# Fitting an antibody to the helices of a UVR domain protein

How does an antibody grip a surface that is both oily and acidic? This site, on a UVR domain-containing protein from an unclassified Candidatus Gracilibacteria bacterium, mixes aromatic and aliphatic side chains with glutamates and aspartates. A binder has to cover the nonpolar groups while leaving the charged ones with water or a suitable partner.

The target, possibly one domain of a longer protein: MNDYLTRTIAHYVEEGELDSDQADEAEERLRSRDDLDDAIDNEDFDKAQKIIENVINQVTEETKKILKK

The starting antibody Fv: VH: EVQLVESGGGLVQPGGSLRLSCAASGFTPRNQVYHWVRQAPGKGLEWVASIMVLIGLEYYADSVKGRFTISADTSKNTAYLQMNSLRAEDTAVYYCARNLEDHFGVMAYWGQGTLVTVSS VL: DIQMTQSPSSLSASVGDRVTITCRASQSIDDRLAWYQQKPGKAPKLLIYSASTLQSGVPSRFSGSRSGTDFTLTISSLQPEDFATYYCQQGRKLPLTFGQGTKVEIK

Predicted structure:
Amino acid sequence: MNDYLTRTIAHYVEEGELDSDQADEAEERLRSRDDLDDAIDNEDFDKAQKIIENVINQVTEETKKILKK
Amino acid sequence: EVQLVESGGGLVQPGGSLRLSCAASGFTPRNQVYHWVRQAPGKGLEWVASIMVLIGLEYYADSVKGRFTISADTSKNTAYLQMNSLRAEDTAVYYCARNLEDHFGVMAYWGQGTLVTVSS
Amino acid sequence: DIQMTQSPSSLSASVGDRVTITCRASQSIDDRLAWYQQKPGKAPKLLIYSASTLQSGVPSRFSGSRSGTDFTLTISSLQPEDFATYYCQQGRKLPLTFGQGTKVEIK
Repeated sequence: MNDYLTRTIAHYVEEGELDSDQADEAEERLRSRDDLDDAIDNEDFDKAQKIIENVINQVTEETKKILKK
Repeated sequence: EVQLVESGGGLVQPGGSLRLSCAASGFTPRNQVYHWVRQAPGKGLEWVASIMVLIGLEYYADSVKGRFTISADTSKNTAYLQMNSLRAEDTAVYYCARNLEDHFGVMAYWGQGTLVTVSS
Repeated sequence: DIQMTQSPSSLSASVGDRVTITCRASQSIDDRLAWYQQKPGKAPKLLIYSASTLQSGVPSRFSGSRSGTDFTLTISSLQPEDFATYYCQQGRKLPLTFGQGTKVEIK
């Protein structure tokens, strides 16, 4: 019930890791991940962090490919 | 070189408030988990609260829920513990700790602690 | 909550002795067990994590082992600087919990 994903994404934006469009995309992907929900429910926070980091990296790498064109 | 420095401890009356700070330096921006652990005089270690900055989650021991709030300011590399409605049993040295990278519950780095005394 | 039962509460030993401290978890914690050393007036110091992995900079005379929910810290040859209180701590589930501590005194 704790909506941690809003705070998670805000952290990445505040750190300069994501812009606002990337933040929207990352949040949408993360909210659809059942494995992230399962990791949080099982208190497997190391796994949850890895899932989040992987999505953030995917979104930022996709943006890099577009801009390189 | 990693370093944690707590501040904000002191003498306060029951029902009072204090805000503790934990300034961090030398850490990577990832795996930002802060723990507050307290130790009453002559007693053992008790976990108080954790914040997982990257995940955006906060957890509290039952003894402090509703009274204490943990937070972090990533621009200052600082975590805070806001302590309200303080009681005599909250008297302790308060340590902040940071996790070992990729090991949430492993408290690899500790500050030297700040003393909180709650007394009439 | 996961209770960590540590024994003994205190012990006295001579320099050079092999010292063993045990810790039992009230339920499975996998290998998520850490050992800390605390000297008077100082913060705890991490010795071992993941039950048996030695933290960087910790002397090799310290070791940890696991059998099910029973965990052991061993000091193979006690040194004068090992006078301290030792704590186990489980990191598998919230609330994070510590054993009550073992005070090691040098004879």

All structures and outcomes here are computed predictions, untested by experiment. Heavy and light chain residues carry the prefixes H: and L:, target residues have none, and numbering runs sequentially along each chain. Each variant is compared with the parent sequence, meaning the best design so far.

At the start, CDR-H2 lies against the target's helices, touching Y4, H11, I40, F45, Q49 and I52. CDR-H3 and CDR-L3 also meet F45, and CDR-L3 hydrogen bonds to N42 and E43.

## L:R32Q

What happens when this CDR-L1 arginine becomes a neutral glutamine? The mutation is expected to hurt. L:R32 only grazes D44, and the glutamine grazes D46 instead. The pose shifts, and H:R30 gains a salt bridge to E17. Charges act over a distance, so the arginine may suit this acidic neighborhood even without close contact.

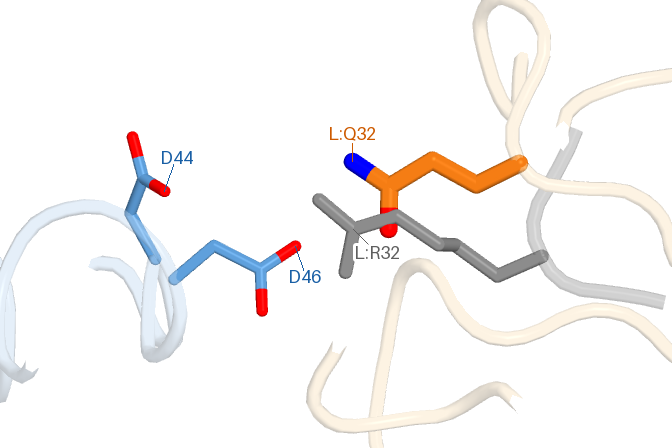
L:R32Q near D44 and D46, with the old side chain gray, the new one orange and target residues blue. The close-ups each come from a single predicted structure, whose polar contacts are dashed; some don't hold up in repeat predictions, and the text doesn't count them.

## H:I55S

How does a small, polar serine fare at this CDR-H2 position? The predicted effect is strongly negative. H:I55 packs against Y4, F45, Q49 and I52, and makes a backbone hydrogen bond to T8. In a shifted pose, serine touches Y4 and R7, with the backbone bond going to R7, and H:L57 loses I40. Neighbors make new contacts, but serine probably has too little nonpolar surface to replace isoleucine.

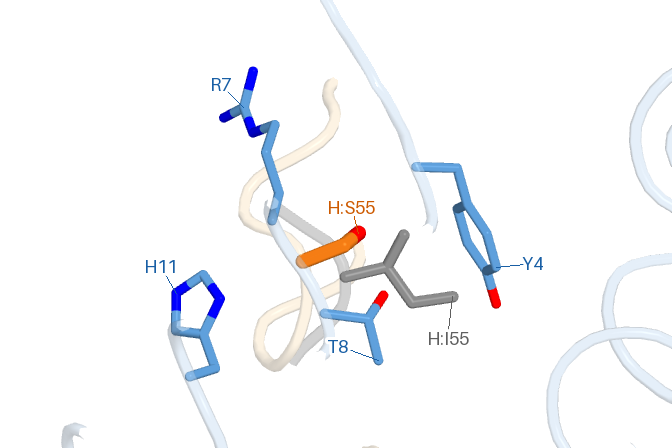
H:I55S with Y4, R7, T8 and H11, the old binder laid onto the new pose.

## H:I55D

And with aspartate in the same place? This is expected to hurt badly. The variant has no reliable pose, so its contacts cannot be read. A likely reason is that a carboxylate placed beside F45 and I52 would have to shed water without gaining a positive partner.

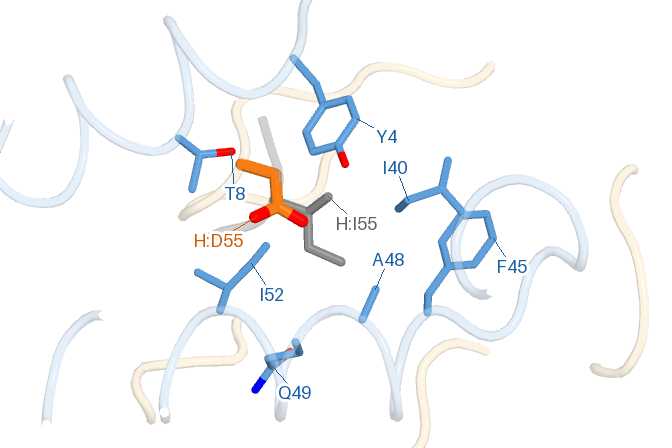
H:I55D laid onto the parent's pose, with Y4, T8, I40, F45, A48, Q49 and I52.

## H:L57F

What does phenylalanine do in place of this CDR-H2 leucine? The predicted effect is negative. The ring keeps leucine's contacts with Y4 and I40 and adds F45, while H:I55 gains packing against T8. These contacts do not explain the result, and they show that touching more residues need not make a better design.

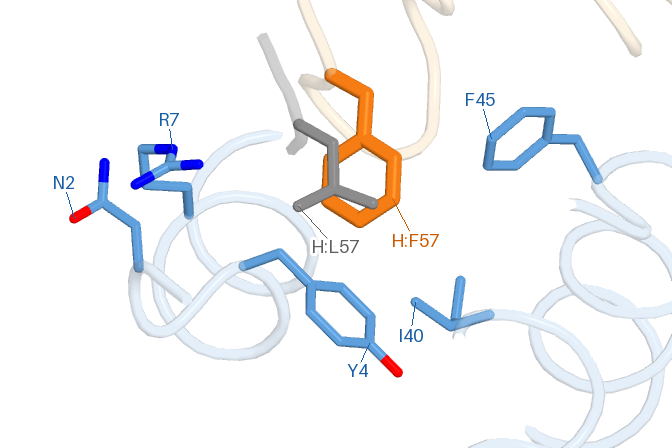
H:L57F with N2, Y4, R7, I40 and F45.

## L:K93R

Does it matter which positive residue sits here in CDR-L3? Arginine is expected to help. The lysine barely reaches N42 and E43, whereas arginine hydrogen bonds to both the backbone and the side chain of N42. With the charge unchanged, the gain plausibly comes from the longer reach and multiple donors of the guanidinium group. This variant becomes the parent sequence.

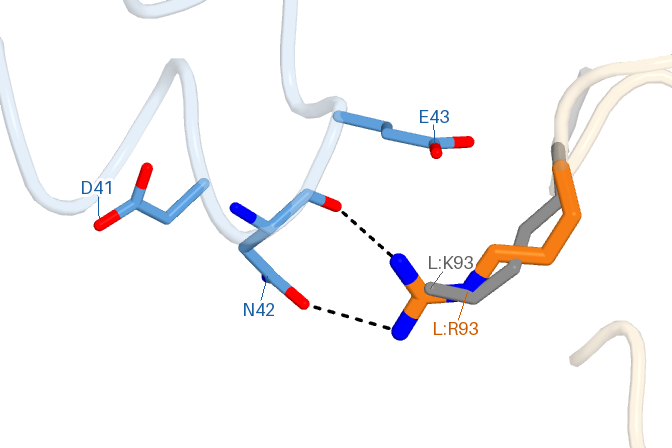
L:K93R with D41, N42 and E43.

## L:L94I

What if the next CDR-L3 residue changes from leucine to its isomer? That is expected to hurt. Both residues pack against F45 and make a backbone hydrogen bond to E43, and the variant adds contact between H:L57 and F45. No lost interaction accounts for the outcome, though isoleucine's branch near the backbone may fit the loop less comfortably.

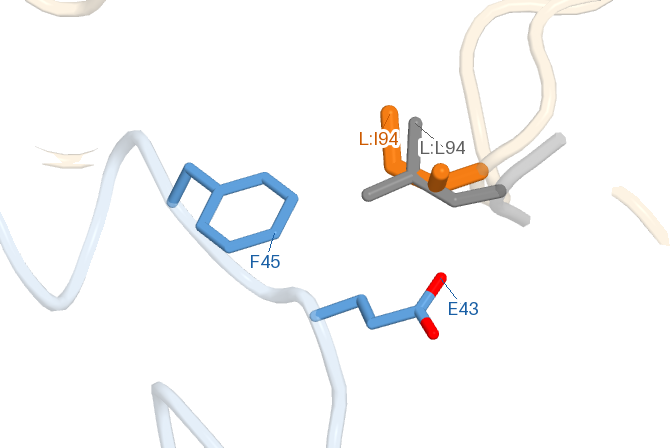
L:L94I with E43 and F45.

## H:D102G

How does the design respond to glycine in place of a CDR-H3 aspartate? The predicted effect is large and negative. H:D102 only brushes D46 and K50, and glycine just brushes D46. Yet the pose moves: H:R30 leaves Q49 and E53 for E17, H:N31 takes up Q49 and E53, and H:V53 loses H11. The aspartate may help hold the loop in a shape that flexible glycine cannot maintain.

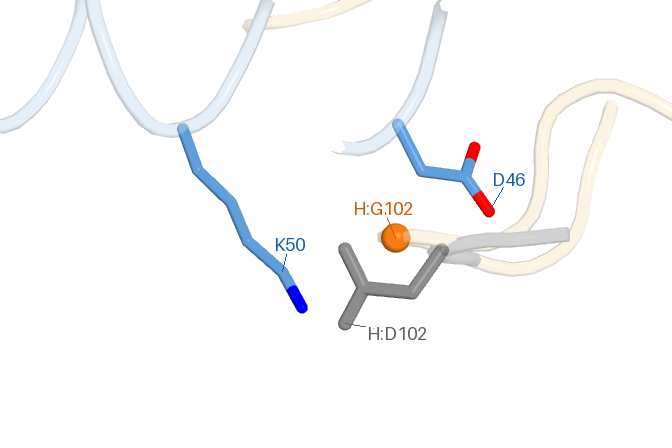
H:D102G with D46 and K50.

## H:Y59Q

What comes of exchanging this CDR-H2 tyrosine for glutamine? The mutation is expected to hurt considerably. Tyrosine packs against F45, while glutamine makes only glancing contact with M1 and F45. Again H:R30 trades Q49 and E53 for E17, and H:V53 loses H11. A flexible amide is probably a poor substitute for a broad ring against phenylalanine.

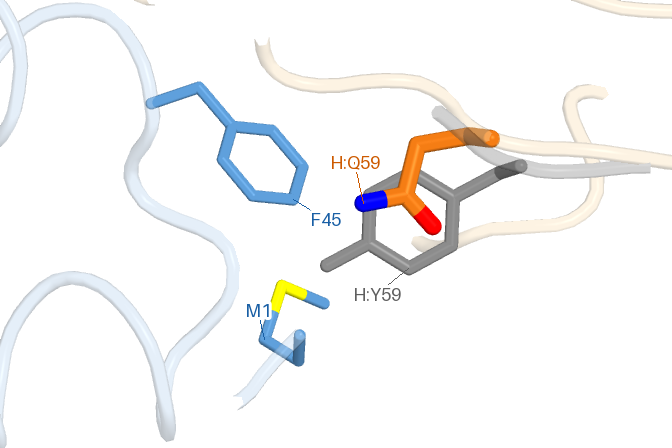
H:Y59Q with M1 and F45.

## H:I55L

How does leucine compare with isoleucine at H:55? Its predicted effect is negative. In the current parent, H:I55 packs against F45, Q49 and I52 and bonds to T8 through the backbone. Leucine merely skims Y4, R7, T8, Q49 and I52. H:L54 takes over the T8 bond but loses Q49. Since size and hydrophobicity are nearly unchanged, shape seems to matter here too.

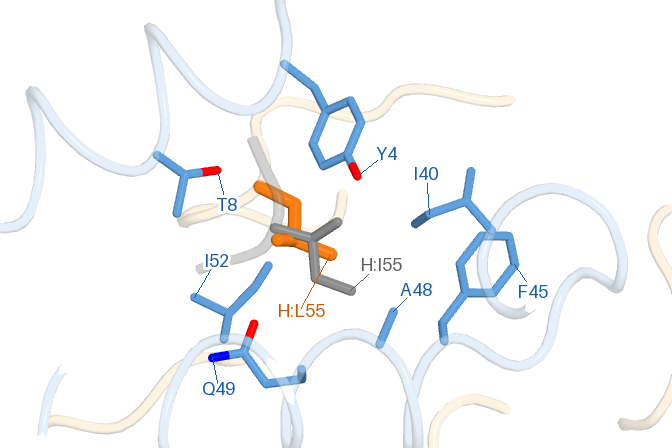
H:I55L with Y4, T8, I40, F45, A48, Q49 and I52.

## H:R30D

What does reversing a charge in CDR-H1 do? It is expected to hurt severely. In the parent, H:R30 forms a salt bridge with E53 and a backbone hydrogen bond to Q49. With aspartate, no convincing pose emerges. The mutation likely turns attraction into repulsion, since E53 and the arginine's alternative partner, E17, are both acidic.

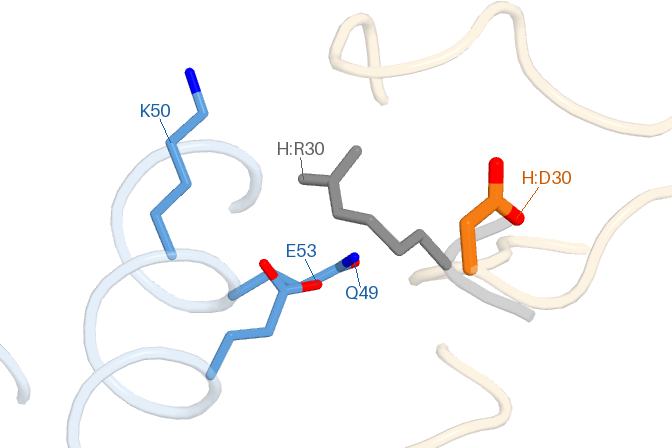
H:R30D laid onto the parent's pose, with Q49, K50 and E53.

## H:L57W

What about tryptophan at H:57? The predicted effect is positive. Leucine touches Y4 and I40, while tryptophan keeps these, extends to F45, A48 and I52, and hydrogen bonds to T8. Nearby, H:M52 gains Q49, and H:V53 swaps its packing on H11 for a backbone hydrogen bond. H:R30 moves from Q49 and E53 to E17, a switch also seen in poorer variants and so unlikely to explain the gain alone.

Phenylalanine was unfavorable here, so aromatic character is apparently not enough. The indole's greater reach and its NH donor may be what sets it apart. The parent sequence now carries H:L57W alongside L:K93R.

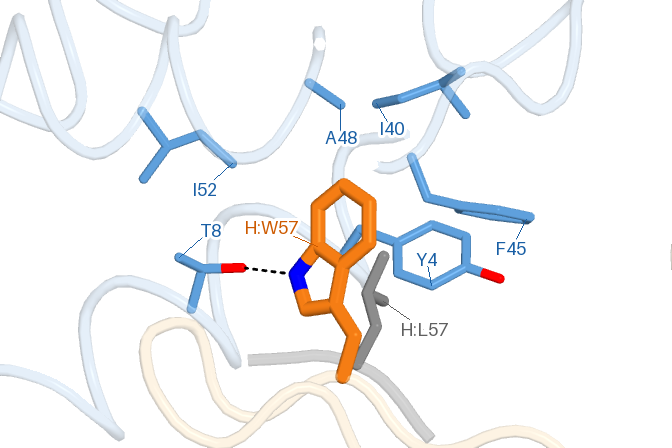
H:L57W with Y4, T8, I40, F45, A48 and I52, the old binder laid onto the new pose.

## L:R93S

What changes with serine at L:93? The mutation is expected to hurt. In this parent, arginine hydrogen bonds to the N42 backbone and lies against E43. Serine hydrogen bonds to E43 but gives up N42, and H:W57 loses contact with F45. Together with the lysine comparison, this suggests that reaching N42 is what makes arginine useful.

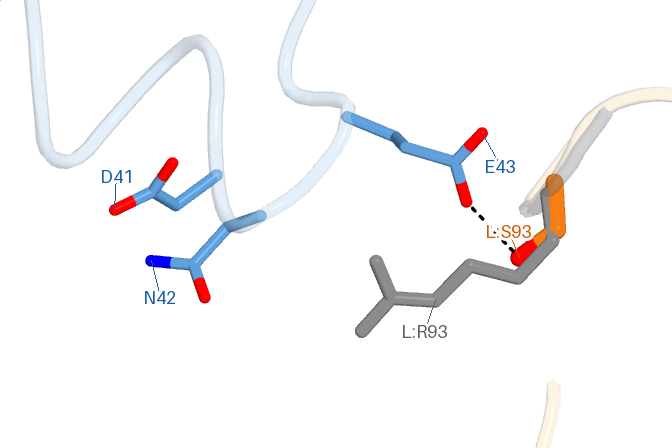
L:R93S with D41, N42 and E43.

## H:G56L

What follows from giving this CDR-H2 glycine a leucine side chain? The predicted effect is negative. Glycine hardly touches H11, and leucine packs against it. However, H:V53 and H:L54 lose their backbone hydrogen bonds to H11, and H:I55 gives up Y12 while gaining contact with T8. The added bulk seems to disturb how the loop sits on the helix.

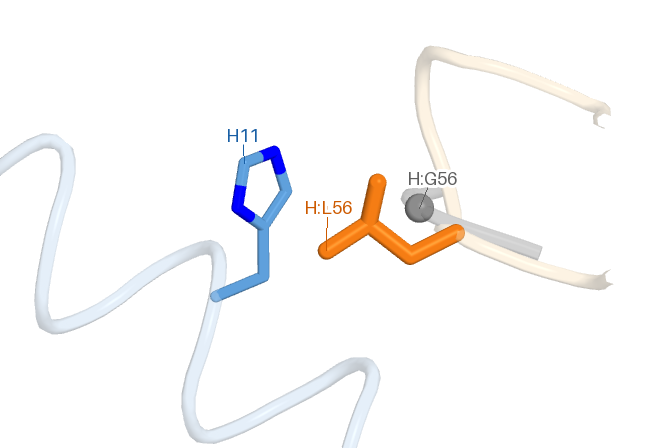
H:G56L with H11.

## H:G56P

And proline at that position? It is expected to hurt a great deal. Proline packs against H11 and makes a backbone hydrogen bond to R7, which also gains a salt bridge from H:E58. Meanwhile, H:L54 loses E53 and L:R93 loses E43. The contacts alone hardly explain so large a drop. Both replacements would fit a loop that needs glycine's backbone freedom, which proline restricts most.

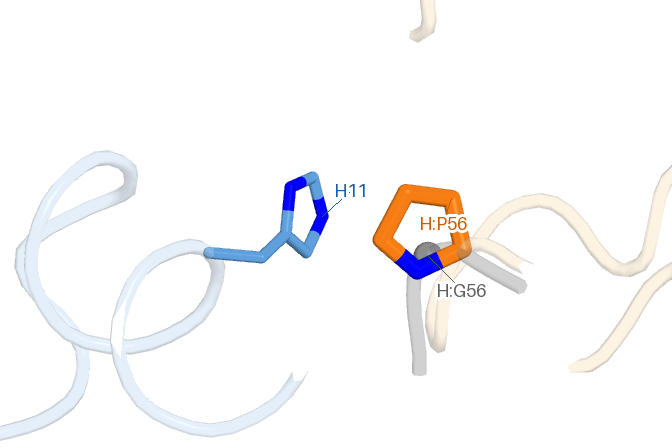
H:G56P with H11.

## H:Y59A

What is the effect of trimming H:Y59 to alanine? The prediction is strongly negative. The ring that lies against F45 is gone, and the variant finds no dependable pose. As with glutamine, the likely cost is the loss of aromatic packing.

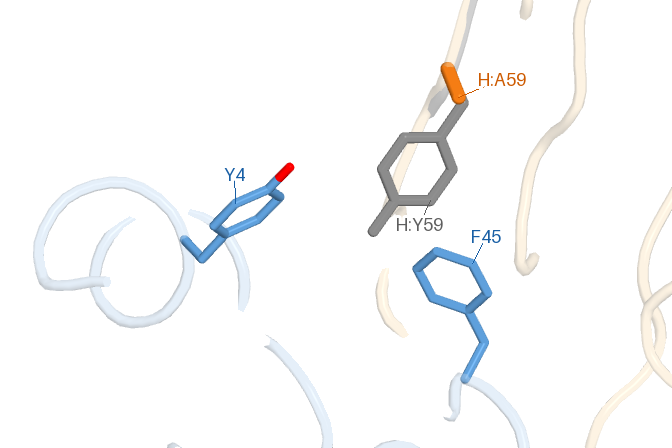
H:Y59A laid onto the parent's pose, with Y4 and F45.

## H:W57I

How does isoleucine do at H:57? This mutation is expected to hurt substantially. Tryptophan spans Y4, I40, F45, A48 and I52 and bonds to T8, but isoleucine only grazes I40. The pose shifts, H:M52 loses Q49, and the backbone bonds from H:V53 and H:L54 to H11 disappear. The indole appears to anchor the surrounding loop as well as filling space.

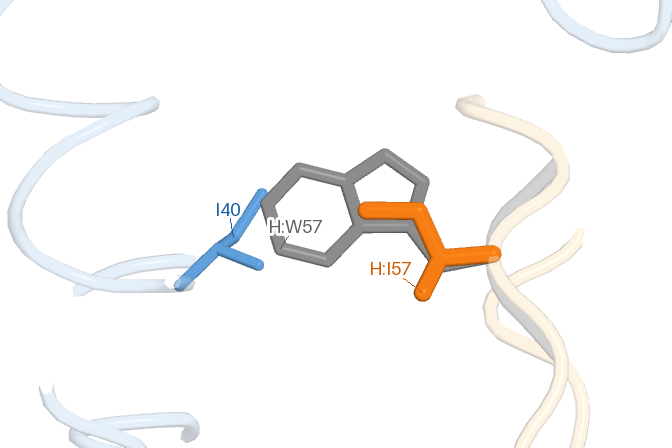
H:W57I with I40, the old binder laid onto the new pose.

## The resulting design

The best design combines H:L57W and L:K93R. It is predicted to be far better than the start, with a confidently modelled interface.

Its sequence: VH: EVQLVESGGGLVQPGGSLRLSCAASGFTPRNQVYHWVRQAPGKGLEWVASIMVLIGWEYYADSVKGRFTISADTSKNTAYLQMNSLRAEDTAVYYCARNLEDHFGVMAYWGQGTLVTVSS VL: DIQMTQSPSSLSASVGDRVTITCRASQSIDDRLAWYQQKPGKAPKLLIYSASTLQSGVPSRFSGSRSGTDFTLTISSLQPEDFATYYCQQGRRLPLTFGQGTKVEIK

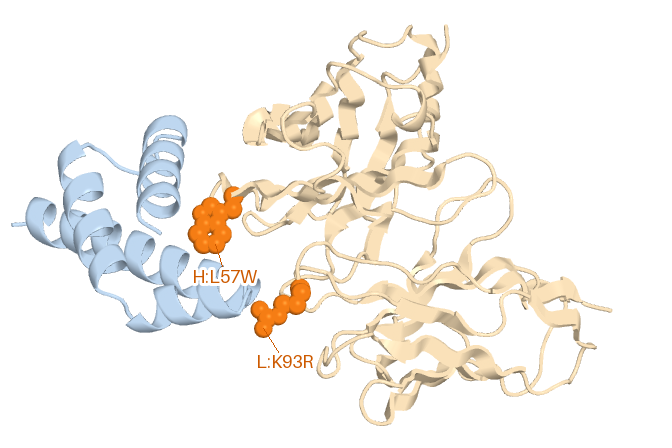
The final complex, with the target pale blue, the binder pale orange and the side chains that differ from the start as orange spheres.

## What this target wants from a binder

The predictions favor close nonpolar packing around F45 and the neighboring helices. Tryptophan at H:57 covers this patch and bonds to T8, while isoleucine at H:55 meets Y12, Q49 and I52. F45 is best served by tyrosine at H:59 and leucine at L:94, with H:M52 and H:F104 also in contact, though those two were not varied.

Around that core, the predictions favor arginine facing the polar, acidic rim: L:R93 at N42 and E43, H:R30 within reach of E17 or E53, and L:R32 nearby. They also favor keeping H:G56 and H:D102, which make little contact but may shape their loops.

The changes to avoid are small or polar residues at H:55 and H:59, smaller hydrophobes at H:57, an acid at H:30, and bulk or rigidity at H:56. Even swaps between leucine and isoleucine are predicted to hurt at H:55 and L:94, so a side chain here seems to need a matching shape as well as suitable chemistry.